A surface of helices crowded with charged side chains poses a particular chemical problem: a binder must accommodate arginines, lysines and aspartates that are already well solvated by water, while covering the few nonpolar residues among them. The target here is a type III secretion apparatus protein from Sodalis, possibly a single domain of it, and the binder is a nanobody. All structures and outcomes described are computational estimates, and none has been tested by experiment.

Target sequence: MRHRRSAAAADAADRKQLLKAVLHLKTQREMRFRRALAGVSREERQNEAATGEGDARLAQLARTRHDLLSWRGMATVGTLGRKTLEMQGVLQRVYALSDELRHLRQARATLRDRRRDLQEARVILLKKQEKLKQVLTDEQYQN

Starting nanobody: QVQLVESGGGLVQPGRSLRLSCAASGYDLEFFESAWYRQAPGKQRELVASIDNDGIANYADSVKGRFTISRDNGKNTVYLQMNSLKPEDTAVYYCNVNSRKYWGQGTQVTVSS

Predicted starting complex, target first:
């Protein structure tokens, strides 16, 4: 016999199914949070690598500048002109690289802020998921 | 870097409709509250509509039944559908994300004969 369910039992089954659907949607959103945080981590690693490369290149330019300042060859008008142009080129590259490194540091700060915001929002979602799981468990045990 | 770009504003006659869009970059709208605020000349900026991260919308009394906020997570965009526009709706409309943390530059809506 497939009939004779009370209205209260049918309403409880409908509510339980709705709560399970809501929990499923929140679980899918939590997985997307993890994916977004992984994306921030990849960008942070890329930023760290670019910063390291820039610092190394800046150190190389500093050595070249030192060598130009320490040059002790024959001092003619032509030789001094060439060394002046070489120094100007080195300084232009140092300026451009320093500006790039400044932007990388600013981007790193933005990434840290994004991570904090995502983590705070994810904690709220995890609490809602746990509350729903407890409600579903409590409905199974009606003492 | 977070950018919110509003579009869809303009000059319209009373009774007409406009749809505002706010496209976000550098920040995922899916995870945070989004809102539309407006500011008329000489007045304080006021909340018009909000949609939380669960998709629940709230509206100012002056716009209930006429305006609808929605979000498209795939396009990372929040919308304001404005129907039955009145001259009192004339203002600069601002997109806001994460409880007043990030703001767009605003788009002008003018409702005039």
């Amino acid at each position: 016999m497939r009939h004779r369910r009370s209205a209260a039992a049918a309403d409880a089954a409908d509510r339980k199914q709705l709560l399970k659907a809501v929990l499923h949607l929140k679980t899918q959103r939590e997985m997307r949070f993890r994916r977004a945080l992984a994306g921030v981590s990849r960008e942070e690693r890329q930023n760290e690598a670019a910063t390291g490369e820039g610092d190394a290149r800046l150190a190389q330019l500093a050595r070249t500048r030192h060598d130009l300042l320490s040059w002790r060859g024959m001092a003619t008008v032509g030789t001094l002109g060439r060394k002046t142009l070489e120094m100007q080129g080195v300084l232009q590259r140092v300026y451009a690289l320093s500006d790039e490194l400044r932007h990388l540091r600013q981007a790193r700060a933005t990434l840290r802020d994004r991570r904090r915001d995502l983590q705070e929002a994810r904690v709220i979602l995890l609490k809602k998921q746990e509350k729903l799981k407890q409600v579903l468990t409590d409905e199974q045990y009606q003492n | 870097q977070v950018q919110l770009v509003e579009s869809g504003g303009g000059l319209v006659q009373p009774g007409r409709s406009l749809r505002l869009s706010c496209a976000a970059s550098g920040y995922d709208l899916e995870f945070f509250e989004s809102a539309w605020y407006r500011q008329a000349p000489g007045k304080q900026r006021e909340l018009v509509a909000s949609i939380d991260n669960d998709g629940i919308a709230n509206y100012a009394d002056s716009v209930k039944g006429r305006f609808t906020i929605s979000r498209d997570n795939g396009k990372n965009t929040v919308y304001l559908q404005m129907n039955s526009l009145k001259p009192e709706d004339t203002a600069v409309y601002y997109c806001n994300v994460n409880s007043r943390k990030y703001w767009g530059q605003g788009t002008q809506v003018t409702v005039s004969s």

Residues are numbered sequentially along each chain, not by an antibody scheme. The site includes target K26, R29, R32, F33, A36 and V40 on one helical stretch, and target T110, D113, R114, R116, D117, L118 and A121 on another. Every substitution is made in the binder, and each trial is compared with the working design, the best so far, which at first is the starting nanobody.

Trial 1 combines F32R, N53I and K101R. Binder F32, in CDR1, rests against target D117 and L118; N53, in CDR2, makes a backbone hydrogen bond to target R29; and K101, in CDR3, forms a salt bridge with target D117 near the like-charged R116. The combination is predicted to be damaging. Both new arginines pair with target E120 and I53 reaches target L125, but position 32 leaves target L118, and binder G26 and Y27 lose their hydrogen bonds to the target. The added ion pairs apparently fail to repay these losses.

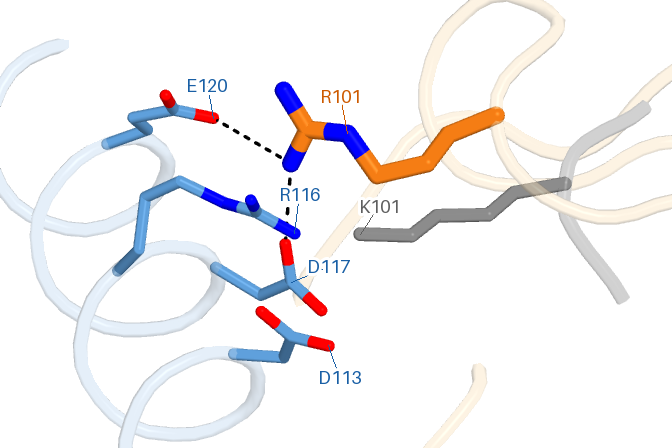
K101R is shown with target D113, R116, D117 and E120, with the old side chain in gray, the new one in orange and target residues in blue. Only one of the repeated predictions is pictured each time, with dashes for its possible hydrogen bonds; the text follows the consensus of the predictions, so the two can differ.

Trial 2 makes F31L, F32Y and D54E. Binder F31 lies against target R32, F33, A36 and L118, its neighbor F32 covers target D117 and L118, and D54 pairs with target R29. These substitutions are predicted to be severely damaging, and no reliable binding arrangement emerges. Altering both adjacent rings may disturb the main nonpolar contact, although no single change can be blamed.

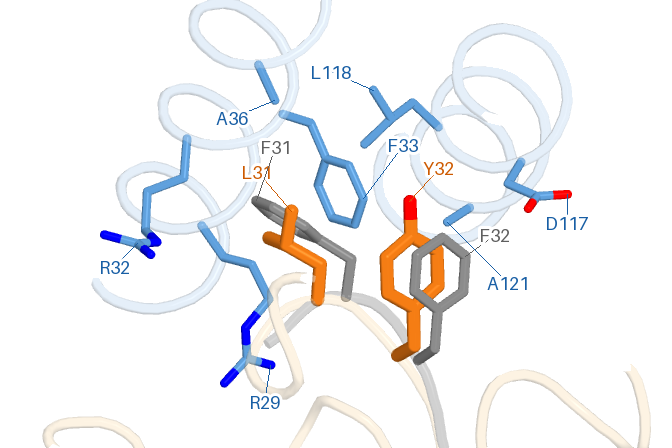
F31L and F32Y are shown with target R29, R32, F33, A36, D117, L118 and A121.

In trial 3, E30D shortens the binder glutamate that pairs with target R32, and F31D replaces the ring beside target F33, A36 and L118. The prediction is severely damaging, with the nanobody's placement left uncertain. A carboxylate is costly to bury among nonpolar side chains, which offers a plausible explanation.

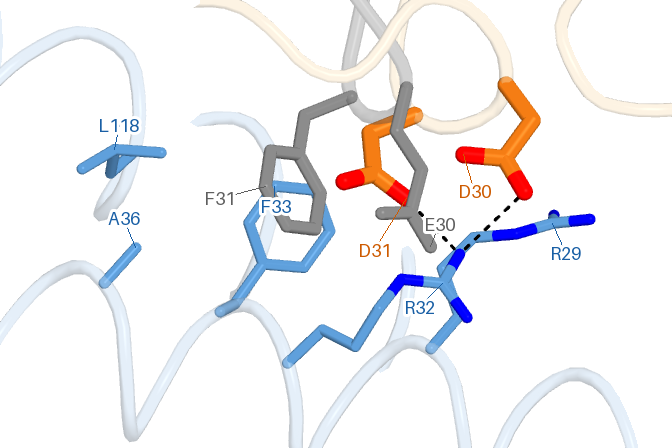
F31D and E30D are shown with target R29, R32, F33, A36 and L118.

Trial 4 introduces D28T, E30D and D54L. Binder D28 only grazes target A36 and R114, whereas E30 and D54 form salt bridges with target R32 and R29, respectively. This set is predicted to be severely damaging and yields no dependable model of the complex. Removing two acids and shortening a third probably leaves the binder less suited to a basic surface.

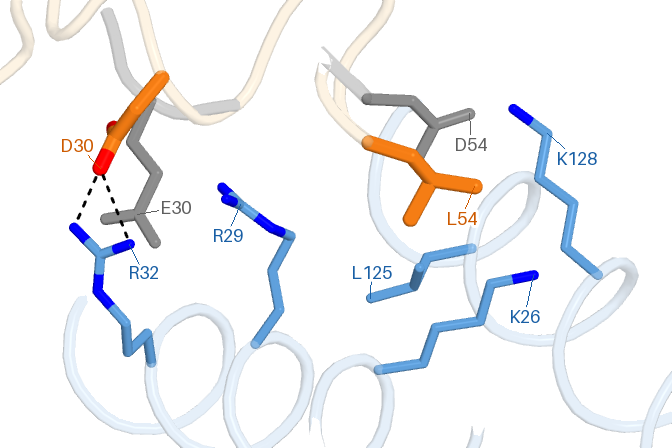
D54L and E30D are shown with target K26, R29, R32, L125 and K128.

Trial 5 replaces three aromatic residues through Y27N, F32A and Y102K. Binder Y27 lies along target R114 and D117 and hydrogen bonds to the latter, F32 contacts target D117 and L118, and Y102 sits at the margin near target D113 and D117. The result is predicted to be severely damaging. The complex has no well-defined geometry, perhaps because so much ring surface is withdrawn from around target D117 at once.

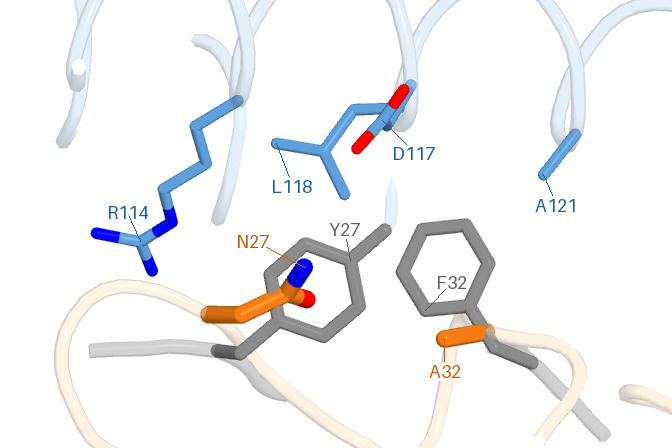
F32A and Y27N are shown with target R114, D117, L118 and A121.

E30Q, F32V and Y102F make up trial 6. They affect the binder's salt bridge to target R32, its ring against target D117 and L118, and the peripheral tyrosine near target D113. Together they are predicted to be severely damaging, and the binder finds no convincing position. Glutamine lacks the charge for an ion pair and valine has less reach than phenylalanine, so either could contribute.

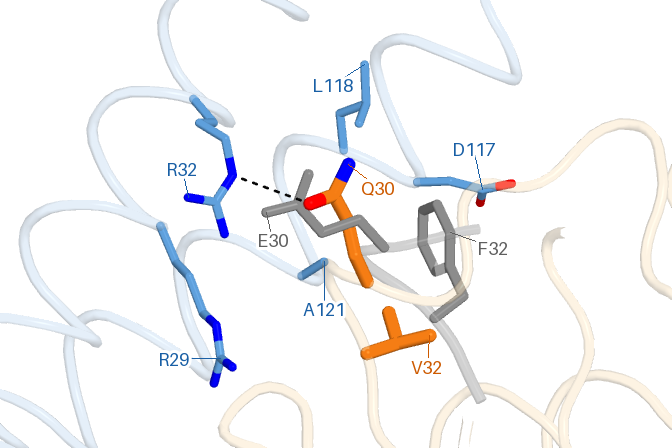
E30Q and F32V are shown with target R29, R32, D117, L118 and A121.

Trial 7 brings together F32Y, D54R and Y102F. Binder F32 borders target L118, D54 pairs with target R29, and Y102 makes only glancing contact with target D113 and D117. The variant is predicted to be severely damaging, with no trustworthy docked structure. An arginine at position 54 would face target K26 and R29, making repulsion a likely factor, and the hydroxyl added at position 32 may also fit poorly.

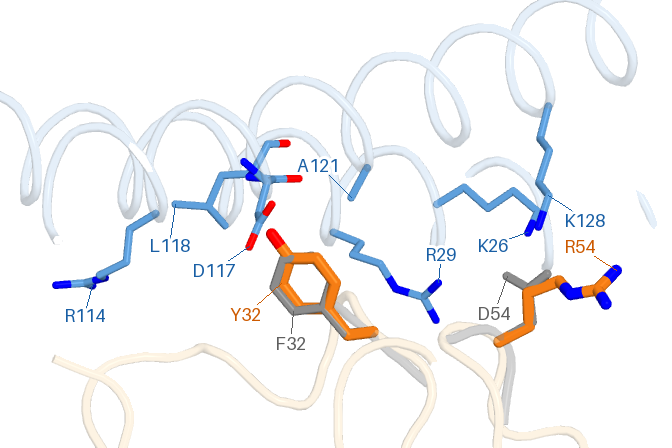
F32Y and D54R are shown with the variant laid onto the earlier design's pose, beside target K26, R29, R114, D117, L118, A121 and K128.

Trial 8 tests Y27S, F32D and N98G. All three original residues lie near target D117: binder Y27 and F32 press against it, while N98 only brushes it. The substitutions are predicted to be damaging, and the binding mode is unresolved. Aspartate at position 32 would put a negative charge beside target D117 and remove nonpolar cover from target L118, which may account for the decline.

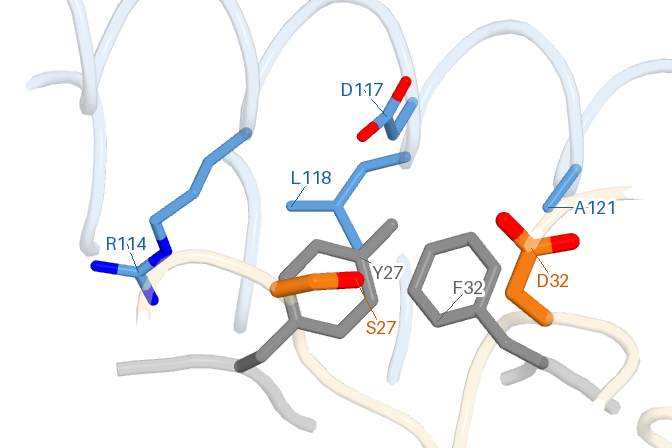
F32D and Y27S are shown with target R114, D117, L118 and A121.

Trial 9 pairs Y27T, at the binder ring that contacts target R114 and D117, with D54E, at the acid that pairs with target R29. The pair is predicted to be advantageous, and both substitutions enter the working design. T27 has no persistent target contact and the backbone bond from binder G26 is lost, but the longer E54 reaches target K26. Binder D28 now forms a salt bridge with target R114, N53 settles against target R29, and Y102 hydrogen bonds to target D117. The gain may come from this redistribution of polar contacts and cannot be assigned to either substitution alone.

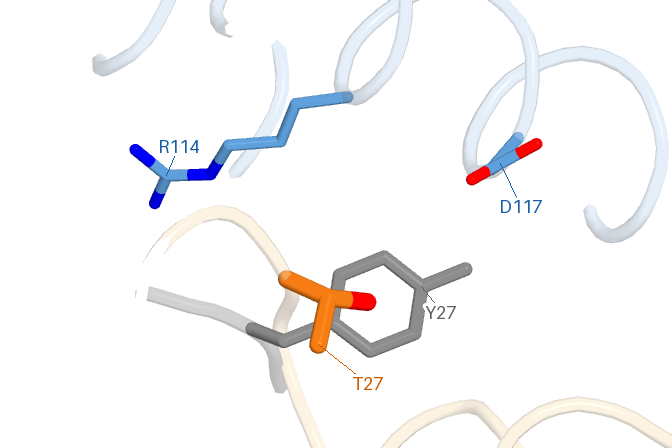
Y27T is shown with target R114 and D117.

Trial 10 applies F31L and N53D. Binder F31 spans target R32, F33, A36 and L118, and N53 lies against target R29 with a backbone hydrogen bond to it. The outcome is predicted to be damaging. D53 gains a salt bridge to target R29 but loses the backbone bond, and L31 retains only target F33. In this setting, the new ion pair seems insufficient to offset the reduced contact.

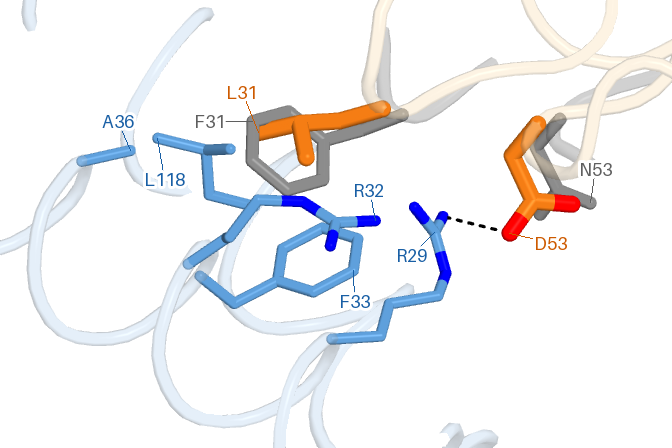
F31L and N53D are shown with target R29, R32, F33, A36 and L118.

Trial 11 comprises E30G, F32W and K101M. In the working design, binder E30 makes a backbone hydrogen bond to target R29, F32 covers target D117 and L118, and K101 pairs with target D117. Severely damaging effects are predicted, and the complex cannot be modelled with confidence. Possible causes include a more flexible CDR1, crowding by the larger ring, and loss of the lysine's charge.

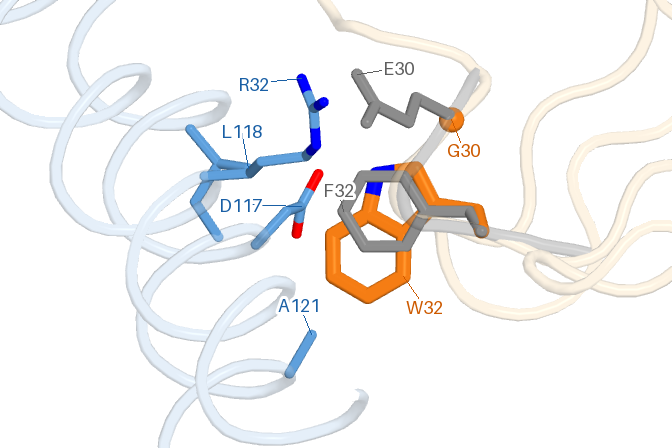
F32W and E30G are shown with the variant laid onto the earlier design's pose, beside target R32, D117, L118 and A121.

Trial 12 alters CDR1 with D28Y, E30R and F31I. The original residues supply, in order, the salt bridge to target R114, the backbone bond to target R29, and the ring against target F33 and its neighbors. This combination is predicted to be severely damaging. No stable placement is found, and the positive charge introduced near target R29 and R32 is one reasonable suspect.

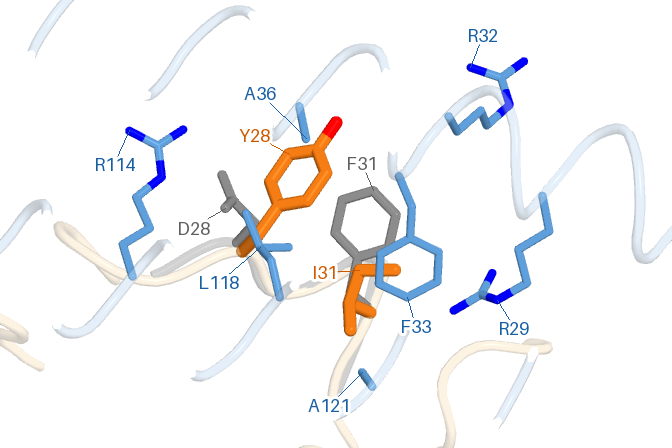
F31I and D28Y are shown with the variant laid onto the earlier design's pose, beside target R29, R32, F33, A36, R114, L118 and A121.

In trial 13, D28S, E30K and F32Y replace the binder residues that meet target R114, R29 and L118, respectively. The variant is predicted to be severely damaging and has no credible bound orientation. As in the preceding trial, CDR1 loses two acids and gains a base, a shift that probably suits the arginine-rich site poorly.

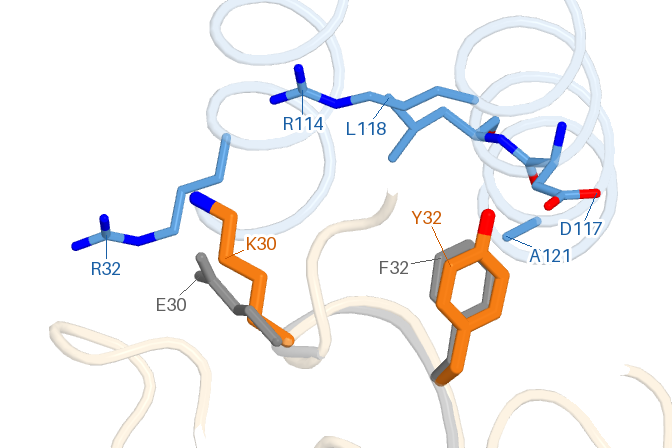
F32Y and E30K are shown with the variant laid onto the earlier design's pose, beside target R32, R114, D117, L118 and A121.

Trial 14 makes D28W and F31L, exchanging the binder acid paired with target R114 and the ring that contacts target R32, F33, A36 and L118. The pair is predicted to be severely damaging. With no reliable structure, the contacts offer no explanation, and the result applies only to these two changes together in this background.

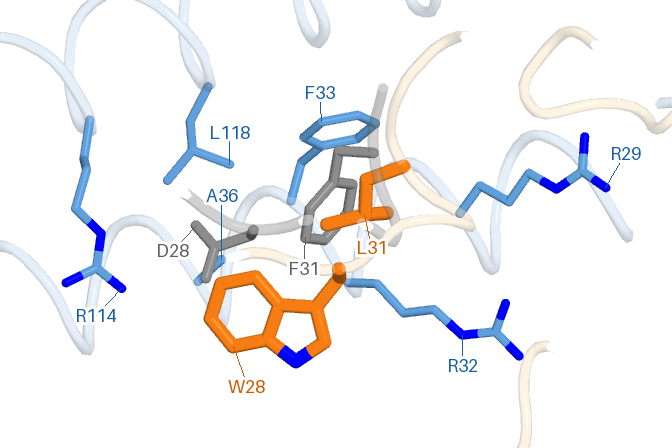
F31L and D28W are shown with target R29, R32, F33, A36, R114 and L118.

Trial 15 combines G26R, D28T and N53F. Binder G26 makes slight contact with target T110 and R114, D28 pairs with target R114, and N53 lies against target R29. The set is predicted to be damaging. R26 meets target T110 and F53 keeps the contacts with target R29, but T28 loses touch with the target and binder E30 gives up its backbone bond. Despite small gains elsewhere, removing the ion pair at position 28 without any replacement contact may be costly.

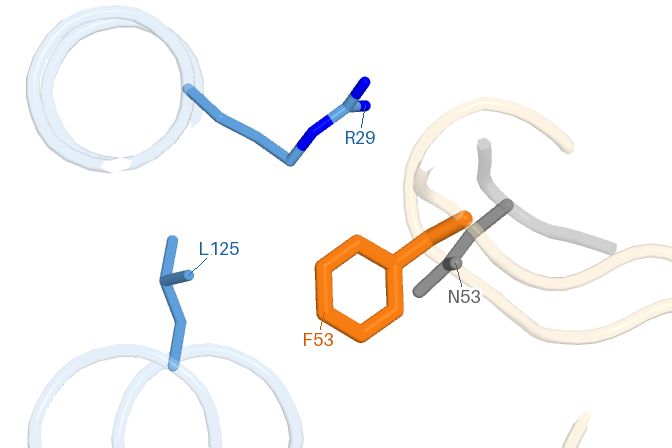
N53F is shown with target R29 and L125.

Trial 16 introduces T27Y, D28W and N53D. Binder T27 has no lasting contact, D28 pairs with target R114, and N53 rests on target R29. These substitutions are predicted to be advantageous, and all three join the working design. The restored Y27 again lies along target R114 and hydrogen bonds to target D117, while W28 bridges the two helical stretches by contacting target A36, V40, R114 and L118. D53 forms a salt bridge with target R29.

Elsewhere, binder G26 regains its backbone bond to target R114, E54 pairs with target K128, and N98 hydrogen bonds to target D117 as Y102 releases it. The broad surface buried by tryptophan plausibly outweighs the lost ion pair. However, D28W and N53D each appeared earlier in an unfavorable variant, so their value probably depends on the surrounding residues.

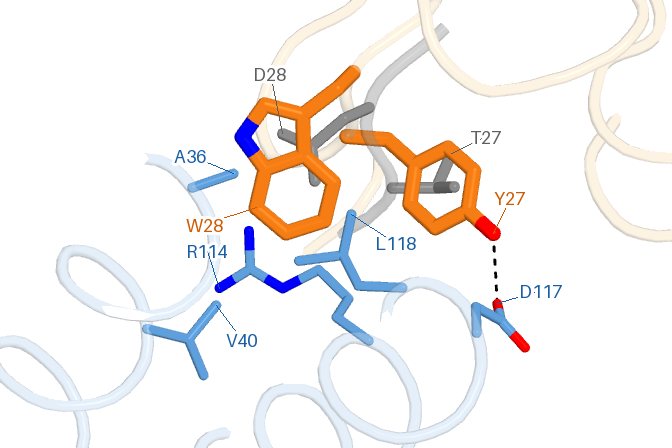
D28W and T27Y are shown with target A36, V40, R114, D117 and L118.

Trial 17 tests G26N, F31L and E33P. Binder G26 bonds through its backbone to target R114, F31 contacts target R32, F33, A36 and L118, and E33 has no consistent target partner. The combination is predicted to be advantageous and becomes the working design. N26 keeps the backbone bond, L31 contacts only target F33, and P33 remains off the interface. Binder K101 and Y102 shift from target D113 toward D117.

These contacts do not clearly explain the gain. Proline may stiffen the end of CDR1, and with W28 already covering target A36 and L118, a smaller residue at position 31 may now suffice. That would fit the unfavorable results for F31L in trials 2 and 10, but trial 14 indicates that W28 alone is not enough to accommodate it.

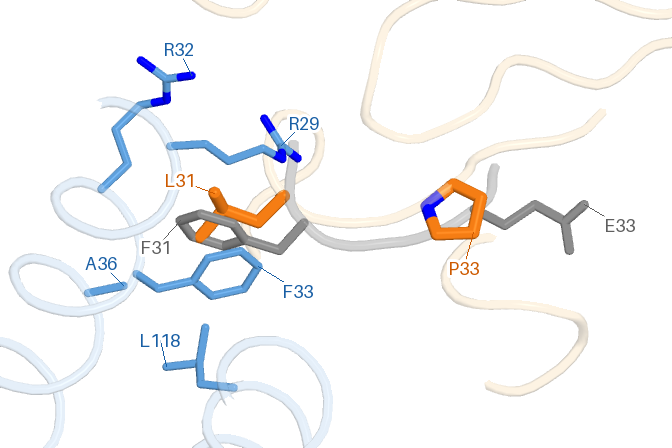
F31L and E33P are shown with target R29, R32, F33, A36 and L118.

Trial 18 makes N26P, Y27N and D53W. Binder N26 provides the backbone bond to target R114, Y27 contacts target R114 and D117, and D53 holds target R29 through both a salt bridge and a backbone bond. The change is predicted to be severely damaging, so the working design stands. P26 and W53 still touch their target arginines but lose the polar bonds, and N27 disengages. Binder W28 also withdraws from target A36 and V40, and framework V2 from target R114. Proline has no backbone NH and tryptophan no charge, so the loss of these anchors probably loosens the wider interface.

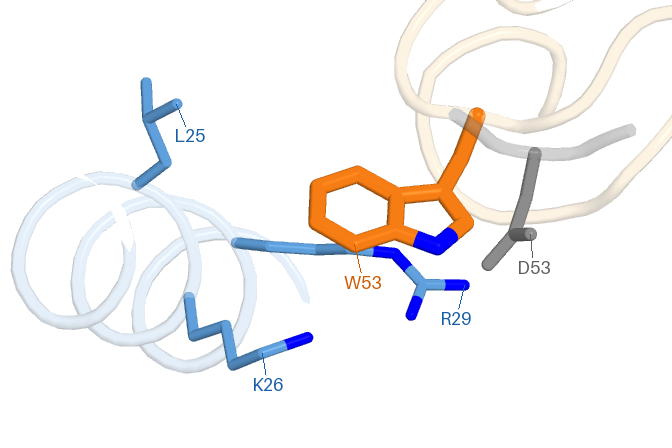
D53W is shown with target L25, K26 and R29.

The best design overall is the product of trial 17. It differs from the start by G26N, D28W, F31L, E33P, N53D and D54E, with position 27 returned to tyrosine. It is predicted to bind far better than the starting nanobody, although confidence in its modelled interface is only moderate.

Final nanobody: QVQLVESGGGLVQPGRSLRLSCAASNYWLELFPSAWYRQAPGKQRELVASIDDEGIANYADSVKGRFTISRDNGKNTVYLQMNSLKPEDTAVYYCNVNSRKYWGQGTQVTVSS

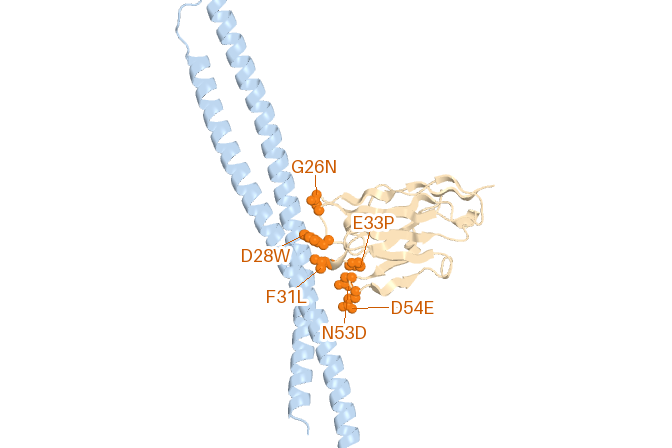
The whole final complex is shown with the target in pale blue, the binder in pale orange and the side chains that differ from the start as orange spheres.

For this target, the predictions favor a CDR1 that covers the nonpolar patch between the helical stretches. Binder position 28 suits tryptophan, reaching target A36, V40, R114 and L118, when accompanied by Y27 against target R114 and D117. Position 31 needs a hydrophobic side chain against target F33, with leucine favored only in the final context. Position 32 is best left as phenylalanine against target D117, L118 and A121, and position 30 as glutamate. Every variant that changed either is predicted to be worse, although neither was changed alone.

Around this core, the predictions favor acids at binder positions 53 and 54 facing target R29 and K26, a residue at position 26 that can keep the backbone bond to target R114, and N98, K101 and Y102 as polar partners for target D117. They argue against positive charge at binder positions 30 and 54, acids at 31 and 32, and substitutions that give up polar anchors without adding substantial packing. Because every trial changed several residues, these preferences are best supported as a combination.